# Designing a minibinder against TsaE

The target is the tRNA threonylcarbamoyladenosine biosynthesis protein TsaE from Alcaligenaceae.

Target sequence: MSSPALALATYHQFLADENATHALAQRLAQAVQPLESSVHLYLEGDLGAGKTAFTRAFLRALGVTGRIKSPSYALLENYKVSNFNLYHLDFYRFNDPEEWVEAGFRDILEEKAVVLIEWPEKAGGLLPCPDLSLHLEYQGEGRDLTITAYSNKGQTWLNTLNQSI

Starting binder sequence: DEMERIIRLFLAAARNGDLDSARRALRLFKRYVVKEQLNNTADDEESERARQLYHSIFDFLDDTIKAMKAAARQ

Backbone model:
Amino acid sequence: MSSPALALATYHQFLADENATHALAQRLAQAVQPLESSVHLYLEGDLGAGKTAFTRAFLRALGVTGRIKSPSYALLENYKVSNFNLYHLDFYRFNDPEEWVEAGFRDILEEKAVVLIEWPEKAGGLLPCPDLSLHLEYQGEGRDLTITAYSNKGQTWLNTLNQSI
Amino acid sequence: DEMERIIRLFLAAARNGDLDSARRALRLFKRYVVKEQLNNTADDEESERARQLYHSIFDFLDDTIKAMKAAARQ
Repeated sequence: MSSPALALATYHQFLADENATHALAQRLAQAVQPLESSVHLYLEGDLGAGKTAFTRAFLRALGVTGRIKSPSYALLENYKVSNFNLYHLDFYRFNDPEEWVEAGFRDILEEKAVVLIEWPEKAGGLLPCPDLSLHLEYQGEGRDLTITAYSNKGQTWLNTLNQSI
Repeated sequence: DEMERIIRLFLAAARNGDLDSARRALRLFKRYVVKEQLNNTADDEESERARQLYHSIFDFLDDTIKAMKAAARQ
């Protein structure tokens, strides 16, 4: 079950290789500022579609040092940079939509932090709409990227990508 | 400790063929793991060992539930 049709803006880009994914992640990271509220980014796409590569580059650009670990087994990894926390959540192992609440993630989503969620569709529509949803789909050797903004904050964030070079 | 208690609840449920209780124990384990990860931001051997342990336990619990489901279908 996907998010309802509340999209405020959509951005499309073909990512020819991993360097293109890296550059996208860096551009998005430069514009994110969780000043007064949480910032939510949902990551969609099949296994191997590039979500982890995007996330690693995004976290690095926000200033994360050291090892960046996949939360597929630990469900959650968190990082602290400057003045806010970064949470990387993975819902792949959830079998019922309510499990993310039962696991205690509601409080995390309300924190003044940047929250990235892989496999958000596992929550069956019970998750609130994100600021941005990022979908990666295989296209030959590359990926078709679609980013959808669902909030005014997300739309402002997405506008930074429409400002070229 | 809390992880041991949850695993014991799961094993008892599995021994009795009680799929609902086994699934509830798995949800408790997920909550336990999240709580531990929120309290642990260290990047050291102990933290990595914990992640490896969670991986092994998840594989075991998931495989056991799959086996229980298969047995129920006959």

All structures and outcomes here are computed predictions, judged at the binding interface, and none is measured.

## Round 1: alanine 42 to glycine and phenylalanine 58 to leucine

With alanine 42 to glycine and phenylalanine 58 to leucine, one would expect tighter binding than from the starting design. In a binder loop, Gly42 grazes target Lys69, where alanine had no lasting contact. On helix 3, Leu58 gives up target Tyr73 but still lies against Leu75 and Arg93, and binder His55 gains a hydrogen bond to Arg93. The smaller side chains may let the binder settle, though neither change can be credited alone. Both carry forward in the new parent.

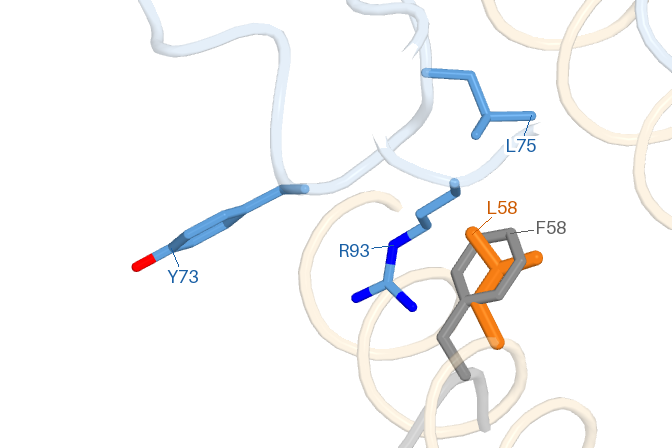
Phenylalanine 58 to leucine near target Tyr73, Leu75 and Arg93, with the old side chain gray, the new one orange and the target blue. Each close-up shows one of several predicted models, with close polar atoms joined by dashes; a bond that most other predictions lack is treated as absent in the text.

## Round 2: histidine 55 to tyrosine

Histidine 55 to tyrosine, on binder helix 3, greatly weakens predicted binding. Histidine rests against target Tyr73 and hydrogen-bonds to Arg93; tyrosine reaches Ala74 and Glu77 instead. Helix 2 also loses contacts with target Ala74 and Leu76, suggesting that the larger ring crowds its neighbours. The parent stays.

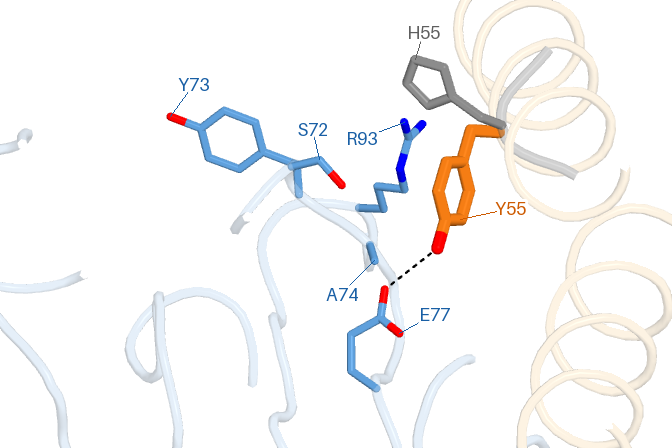
Histidine 55 to tyrosine, with target Tyr73, Ala74, Glu77 and Arg93.

## Round 3: glutamine 37 to methionine

Predicted binding strength for glutamine 37 to methionine seems level with the parent's. This helix 2 residue still covers target Ala74 and Leu76, but loses its hydrogen bonds to Glu77 and the Leu76 backbone. Those bonds appear dispensable, or nonpolar contact makes up for them. The change is not kept.

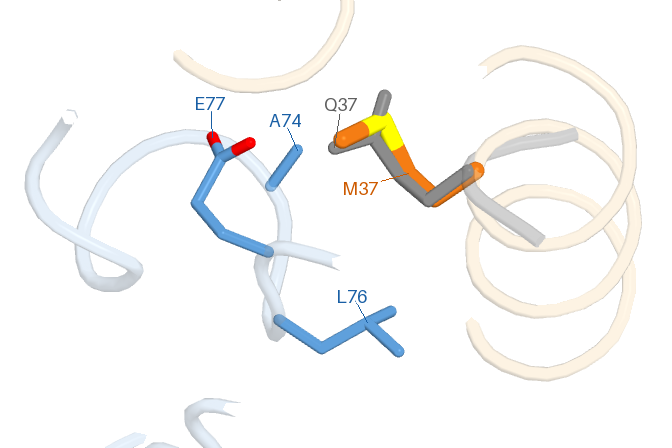
Glutamine 37 to methionine beside target Ala74, Leu76 and Glu77.

## Round 4: glutamine 37 to methionine and histidine 55 to tyrosine

Combining glutamine 37 to methionine with histidine 55 to tyrosine, the modelled interaction loses much of the parent's strength. Met37 holds only target Leu76. Tyr55 again abandons Tyr73 and Arg93, and its new hydrogen bonds to the target's Leu75 and Leu76 backbone do not rescue it. The single changes point to tyrosine as the cause, and the pair is dropped.

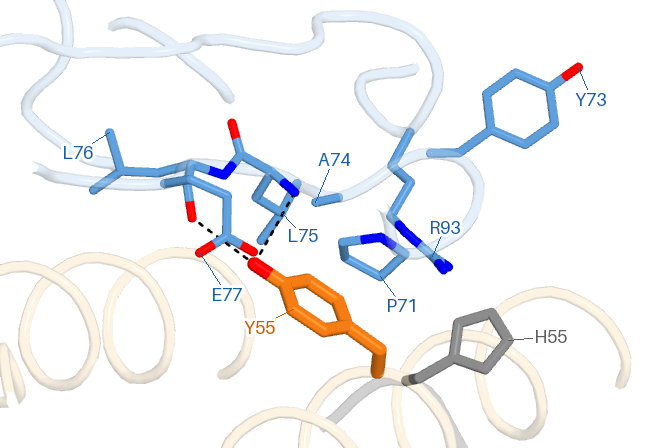
Histidine 55 to tyrosine amid target Tyr73, Ala74, Leu75, Leu76 and Arg93.

## Round 5: arginine 51 to leucine

The short version for arginine 51 to leucine: worse predicted binding. On helix 3, the arginine forms a salt bridge with target Glu77 while sitting close to the like-charged Lys69. Leucine removes that repulsion and still touches Lys69, but the bridge goes, as do some helix 2 contacts. The bridge is probably worth more than the repulsion costs, so Arg51 stays.

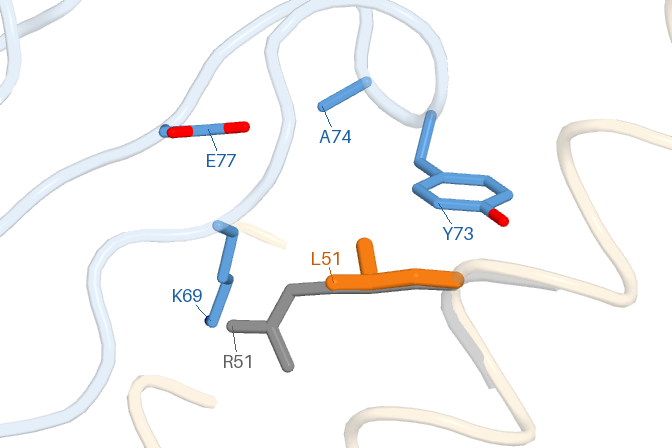
Arginine 51 to leucine near target Lys69 and Glu77.

## Round 6: leucine 38 to glutamine

When leucine 38 to glutamine is introduced on helix 2, the complex is predicted to be weaker. The backbone hydrogen bond to target Asn78 and the contact with Ile108 survive, while the contact with Tyr87 goes. A polar amide likely suits this hydrophobic patch poorly, and the parent keeps leucine.

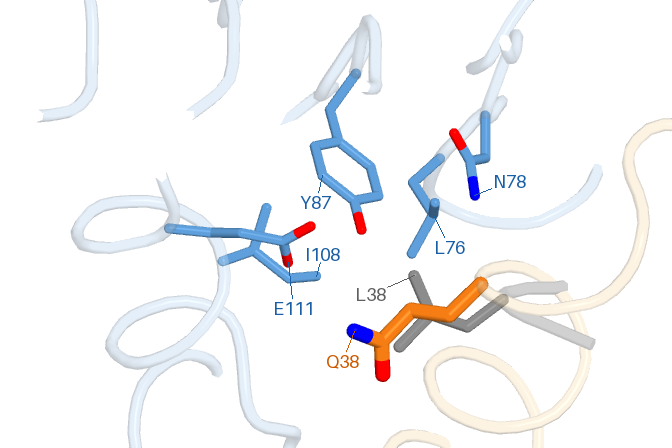
Leucine 38 to glutamine, with target Leu76, Asn78, Tyr87 and Ile108.

## Round 7: arginine 27 to asparagine

One would expect arginine 27 to asparagine to bind far more weakly than the parent. From helix 2, arginine lies along target Glu99 and forms a salt bridge with Glu102. Asparagine still touches Glu99 but cannot make the bridge. This acidic target helix seems to want a long, positive side chain, and Arg27 remains.

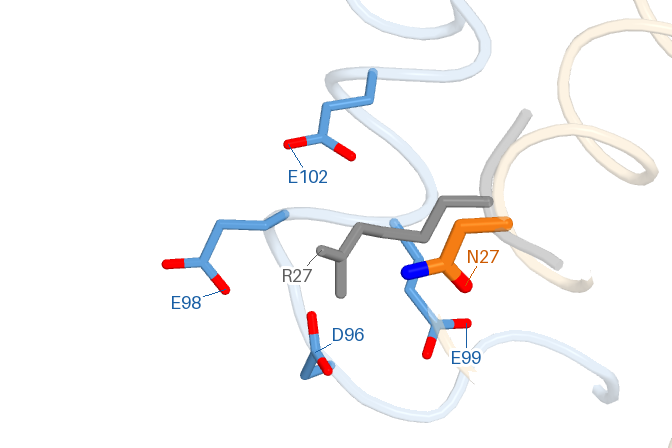
Arginine 27 to asparagine facing target Asp96, Glu98, Glu99 and Glu102.

## Round 8: glutamine 37 to methionine and tyrosine 54 to phenylalanine

Glutamine 37 to methionine with tyrosine 54 to phenylalanine leaves predicted binding about as it is. Met37 behaves as it does alone, and on helix 3 Phe54 meets target Ala74 just as tyrosine does. The hydroxyl therefore looks unnecessary. Neither change is kept.

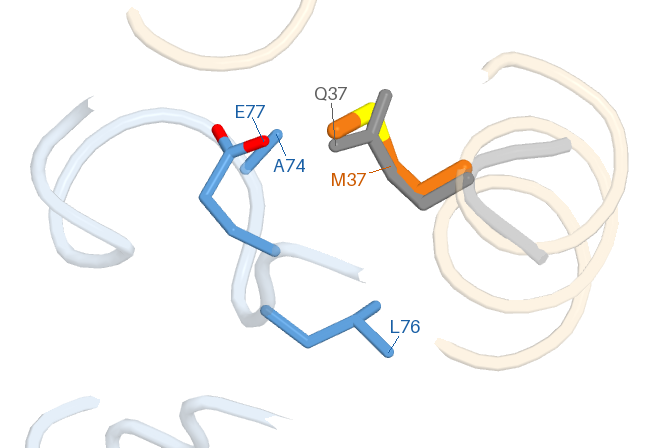
Glutamine 37 to methionine against target Ala74, Leu76 and Glu77.

## Round 9: arginine 27 to glutamine and glutamine 37 to glutamate

Computed binding strength for arginine 27 to glutamine with glutamine 37 to glutamate seems far below the parent's. The binder cannot be placed reliably, so there are no new contacts to read. Losing the charge that pairs with target Glu102 could hurt, as could putting an acid beside target Glu77. The two cannot be separated here, and both are dropped.

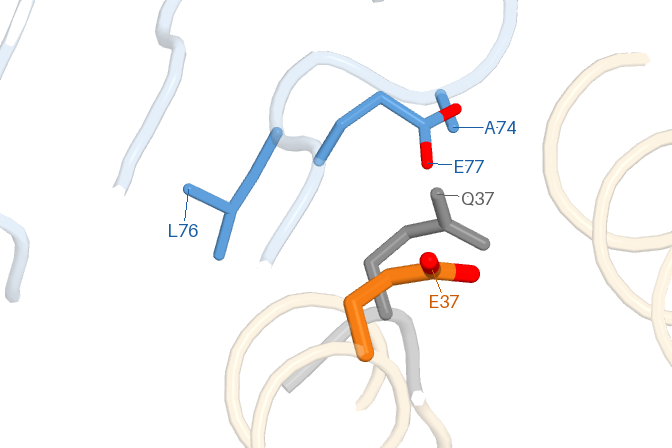
Glutamine 37 to glutamate, with target Ala74, Leu76 and Glu77.

## Round 10: arginine 24 to tyrosine

With arginine 24 to tyrosine, the predicted interaction loses a great deal of strength. Neither side chain at this helix 2 position touches the target consistently. Elsewhere, binder Arg27 gains a salt bridge to target Glu98, while Gln37, Leu38 and Arg51 lose contacts with target Glu77 or Asn78. Local contacts do not explain so large an effect. Arg24 stays.

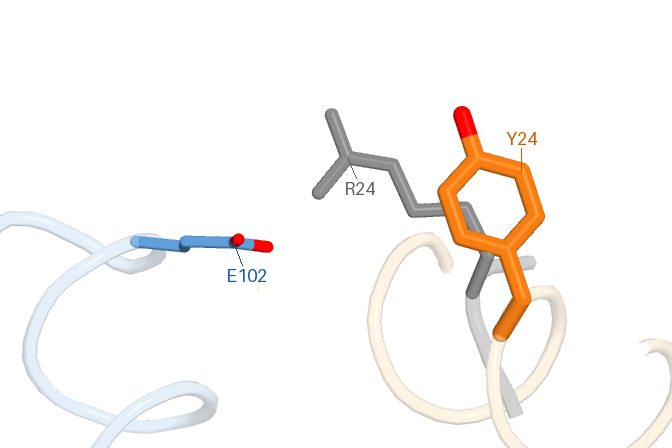
Arginine 24 to tyrosine, shown with target Glu102.

## Round 11: tyrosine 54 to glutamine

For tyrosine 54 to glutamine, the prediction in brief is worse binding. Glutamine loses touch with target Ala74, as does binder Val33, and binder Gln37 loses its hydrogen bond to Glu77. Since phenylalanine is tolerated, the ring's bulk may help support this part of the interface. The parent is unchanged.

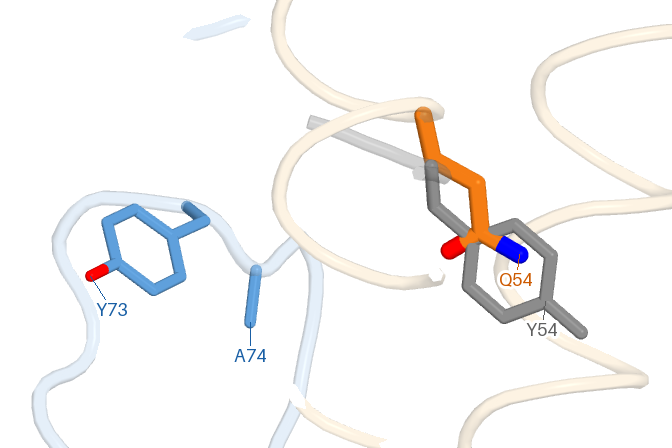
Tyrosine 54 to glutamine near target Tyr73 and Ala74.

## Round 12: histidine 55 to leucine and aspartate 62 to glutamine

When histidine 55 to leucine and aspartate 62 to glutamine are introduced, the modelled complex is much weaker. Leu55 touches target Tyr73 and Arg93 but cannot hydrogen-bond to the arginine. Further along helix 3, Gln62 only brushes Arg93 and Asn95, where aspartate made a salt bridge to Arg93. That arginine probably needs its polar partners, though either change could dominate. Both are discarded.

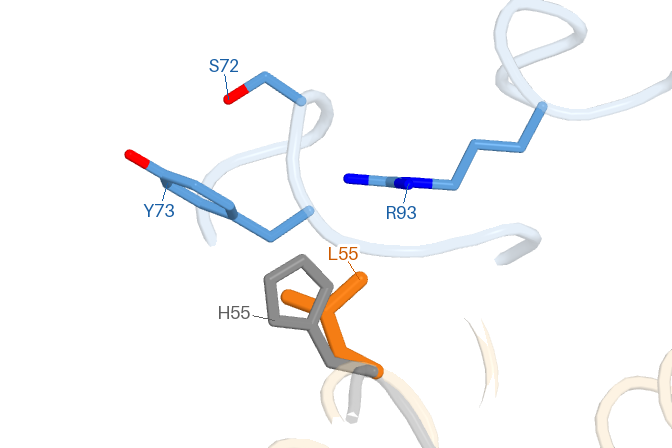
Histidine 55 to leucine beside target Ser72, Tyr73 and Arg93.

## Round 13: leucine 38 to isoleucine

One would expect leucine 38 to isoleucine to bind about as tightly as the parent. Like glutamine here, isoleucine keeps target Asn78 and Ile108 and loses Tyr87. Their different outcomes suggest that hydrophobic character matters more than reaching Tyr87. Leucine stays.

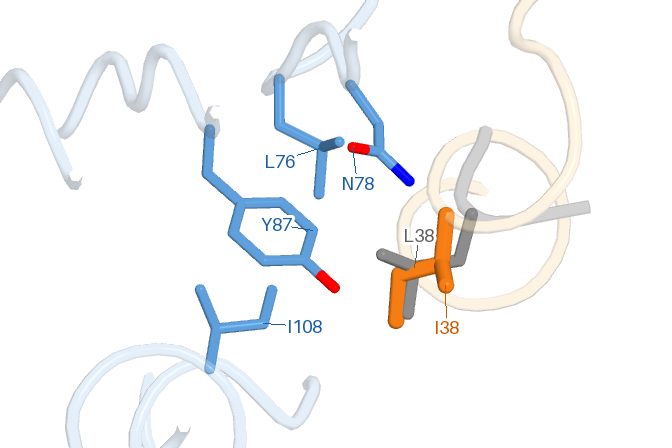
Leucine 38 to isoleucine, with target Leu76, Asn78, Tyr87 and Ile108.

## Round 14: glutamine 37 to isoleucine

Glutamine 37 to isoleucine leaves modelled binding much the same. Like methionine, isoleucine covers target Ala74 and Leu76 without glutamine's hydrogen bonds. Contacts around target Asn78 rearrange, and binder Tyr54 leaves Ala74, so that particular contact seems inessential too. The change is not carried forward.

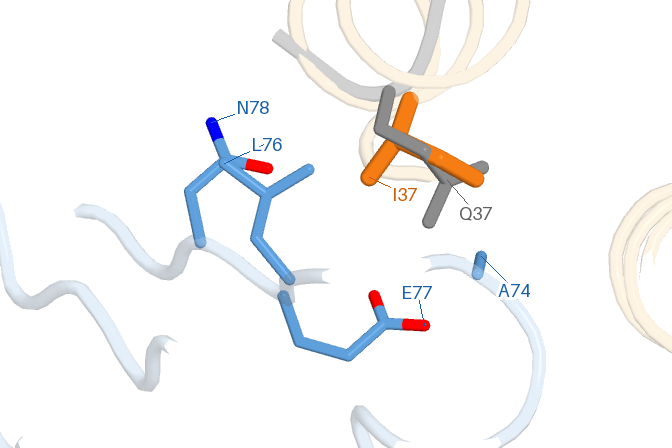
Glutamine 37 to isoleucine near target Ala74, Leu76, Glu77 and Asn78.

## Round 15: glutamate 48 to aspartate

Predicted binding strength for glutamate 48 to aspartate seems higher than the parent's. Both acids form a salt bridge from helix 3 to Arg67 in a target loop, so the contacts alone do not explain the gain. The shorter side chain may give up less flexibility on pairing. This design becomes the parent.

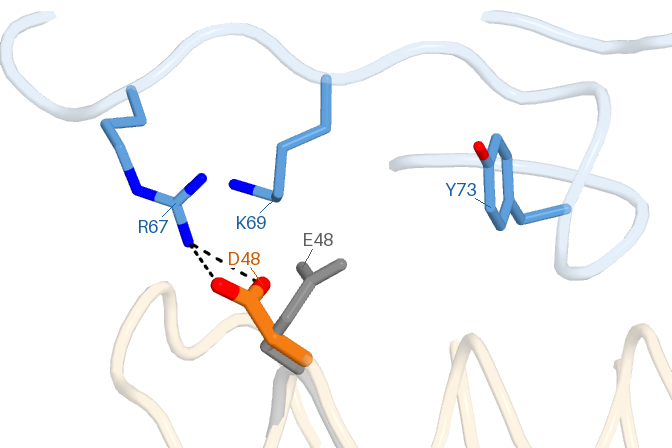
Glutamate 48 to aspartate, with target Arg67, Lys69 and Tyr73.

## Round 16: arginine 27 to serine and lysine 30 to tyrosine

With arginine 27 to serine and lysine 30 to tyrosine, the computed interaction falls far short of the parent's, and no dependable binding arrangement emerges. In the parent, Arg27 pairs with target Glu102, while Lys30 pairs with Glu99, lies against Leu75 and Phe94, and hydrogen-bonds to the Arg93 backbone. Removing both charges from helix 2 plausibly costs it its hold on the acidic patch, though the share of each is unknown. Neither is kept.

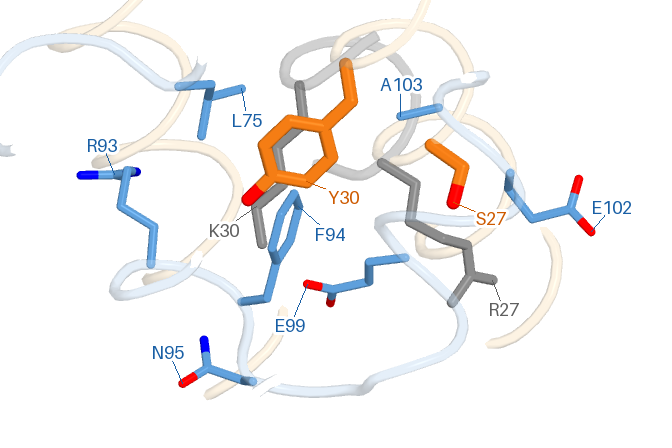
Arginine 27 to serine and lysine 30 to tyrosine, with target Leu75, Arg93, Phe94, Glu99 and Glu102.

## The final design

The best design comes from round 15 and carries alanine 42 to glycine, glutamate 48 to aspartate and phenylalanine 58 to leucine. It is predicted to bind far better than the starting design, and its modelled interface is confident.

Final binder sequence: DEMERIIRLFLAAARNGDLDSARRALRLFKRYVVKEQLNNTGDDEESDRARQLYHSILDFLDDTIKAMKAAARQ

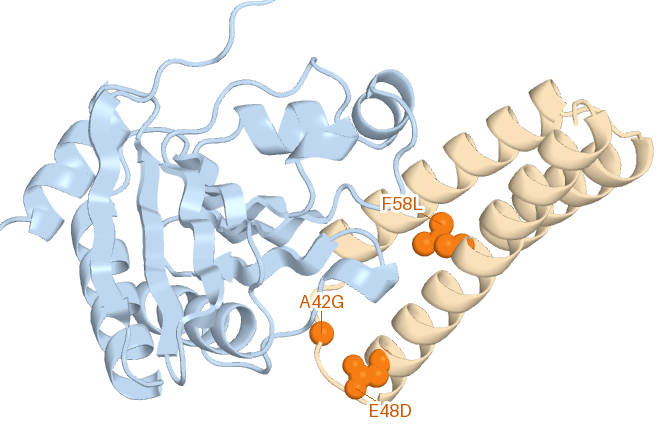
The whole final complex, with the target pale blue, the binder pale orange and side chains that differ from the start as orange spheres.

## What TsaE wants from a binder

The predictions favor a hydrophobic centre with matched charges around it. On binder helix 2, Val33, Val34 and Leu38 cover the target's Ala74 to Leu76 stretch, Phe105 and Ile108. Position 38 takes leucine or isoleucine, and position 37 accepts glutamine, methionine or isoleucine. On helix 3, the favored residues are an aromatic at 54, histidine at 55 and leucine at 58, the last tested only alongside Gly42.

Among the charges, the predictions favor binder Arg27 opposite target Glu102, Arg51 opposite Glu77, and aspartate over glutamate at 48 opposite Arg67. Binder Lys30 pairs with target Glu99, and Asp59 and Asp62 with Arg93, though none of these three is tested alone.

The changes to avoid are neutral residues at 27, leucine at 51, glutamine at 38 or 54, and tyrosine at 55 or 24, even though position 24 makes no lasting contact of its own.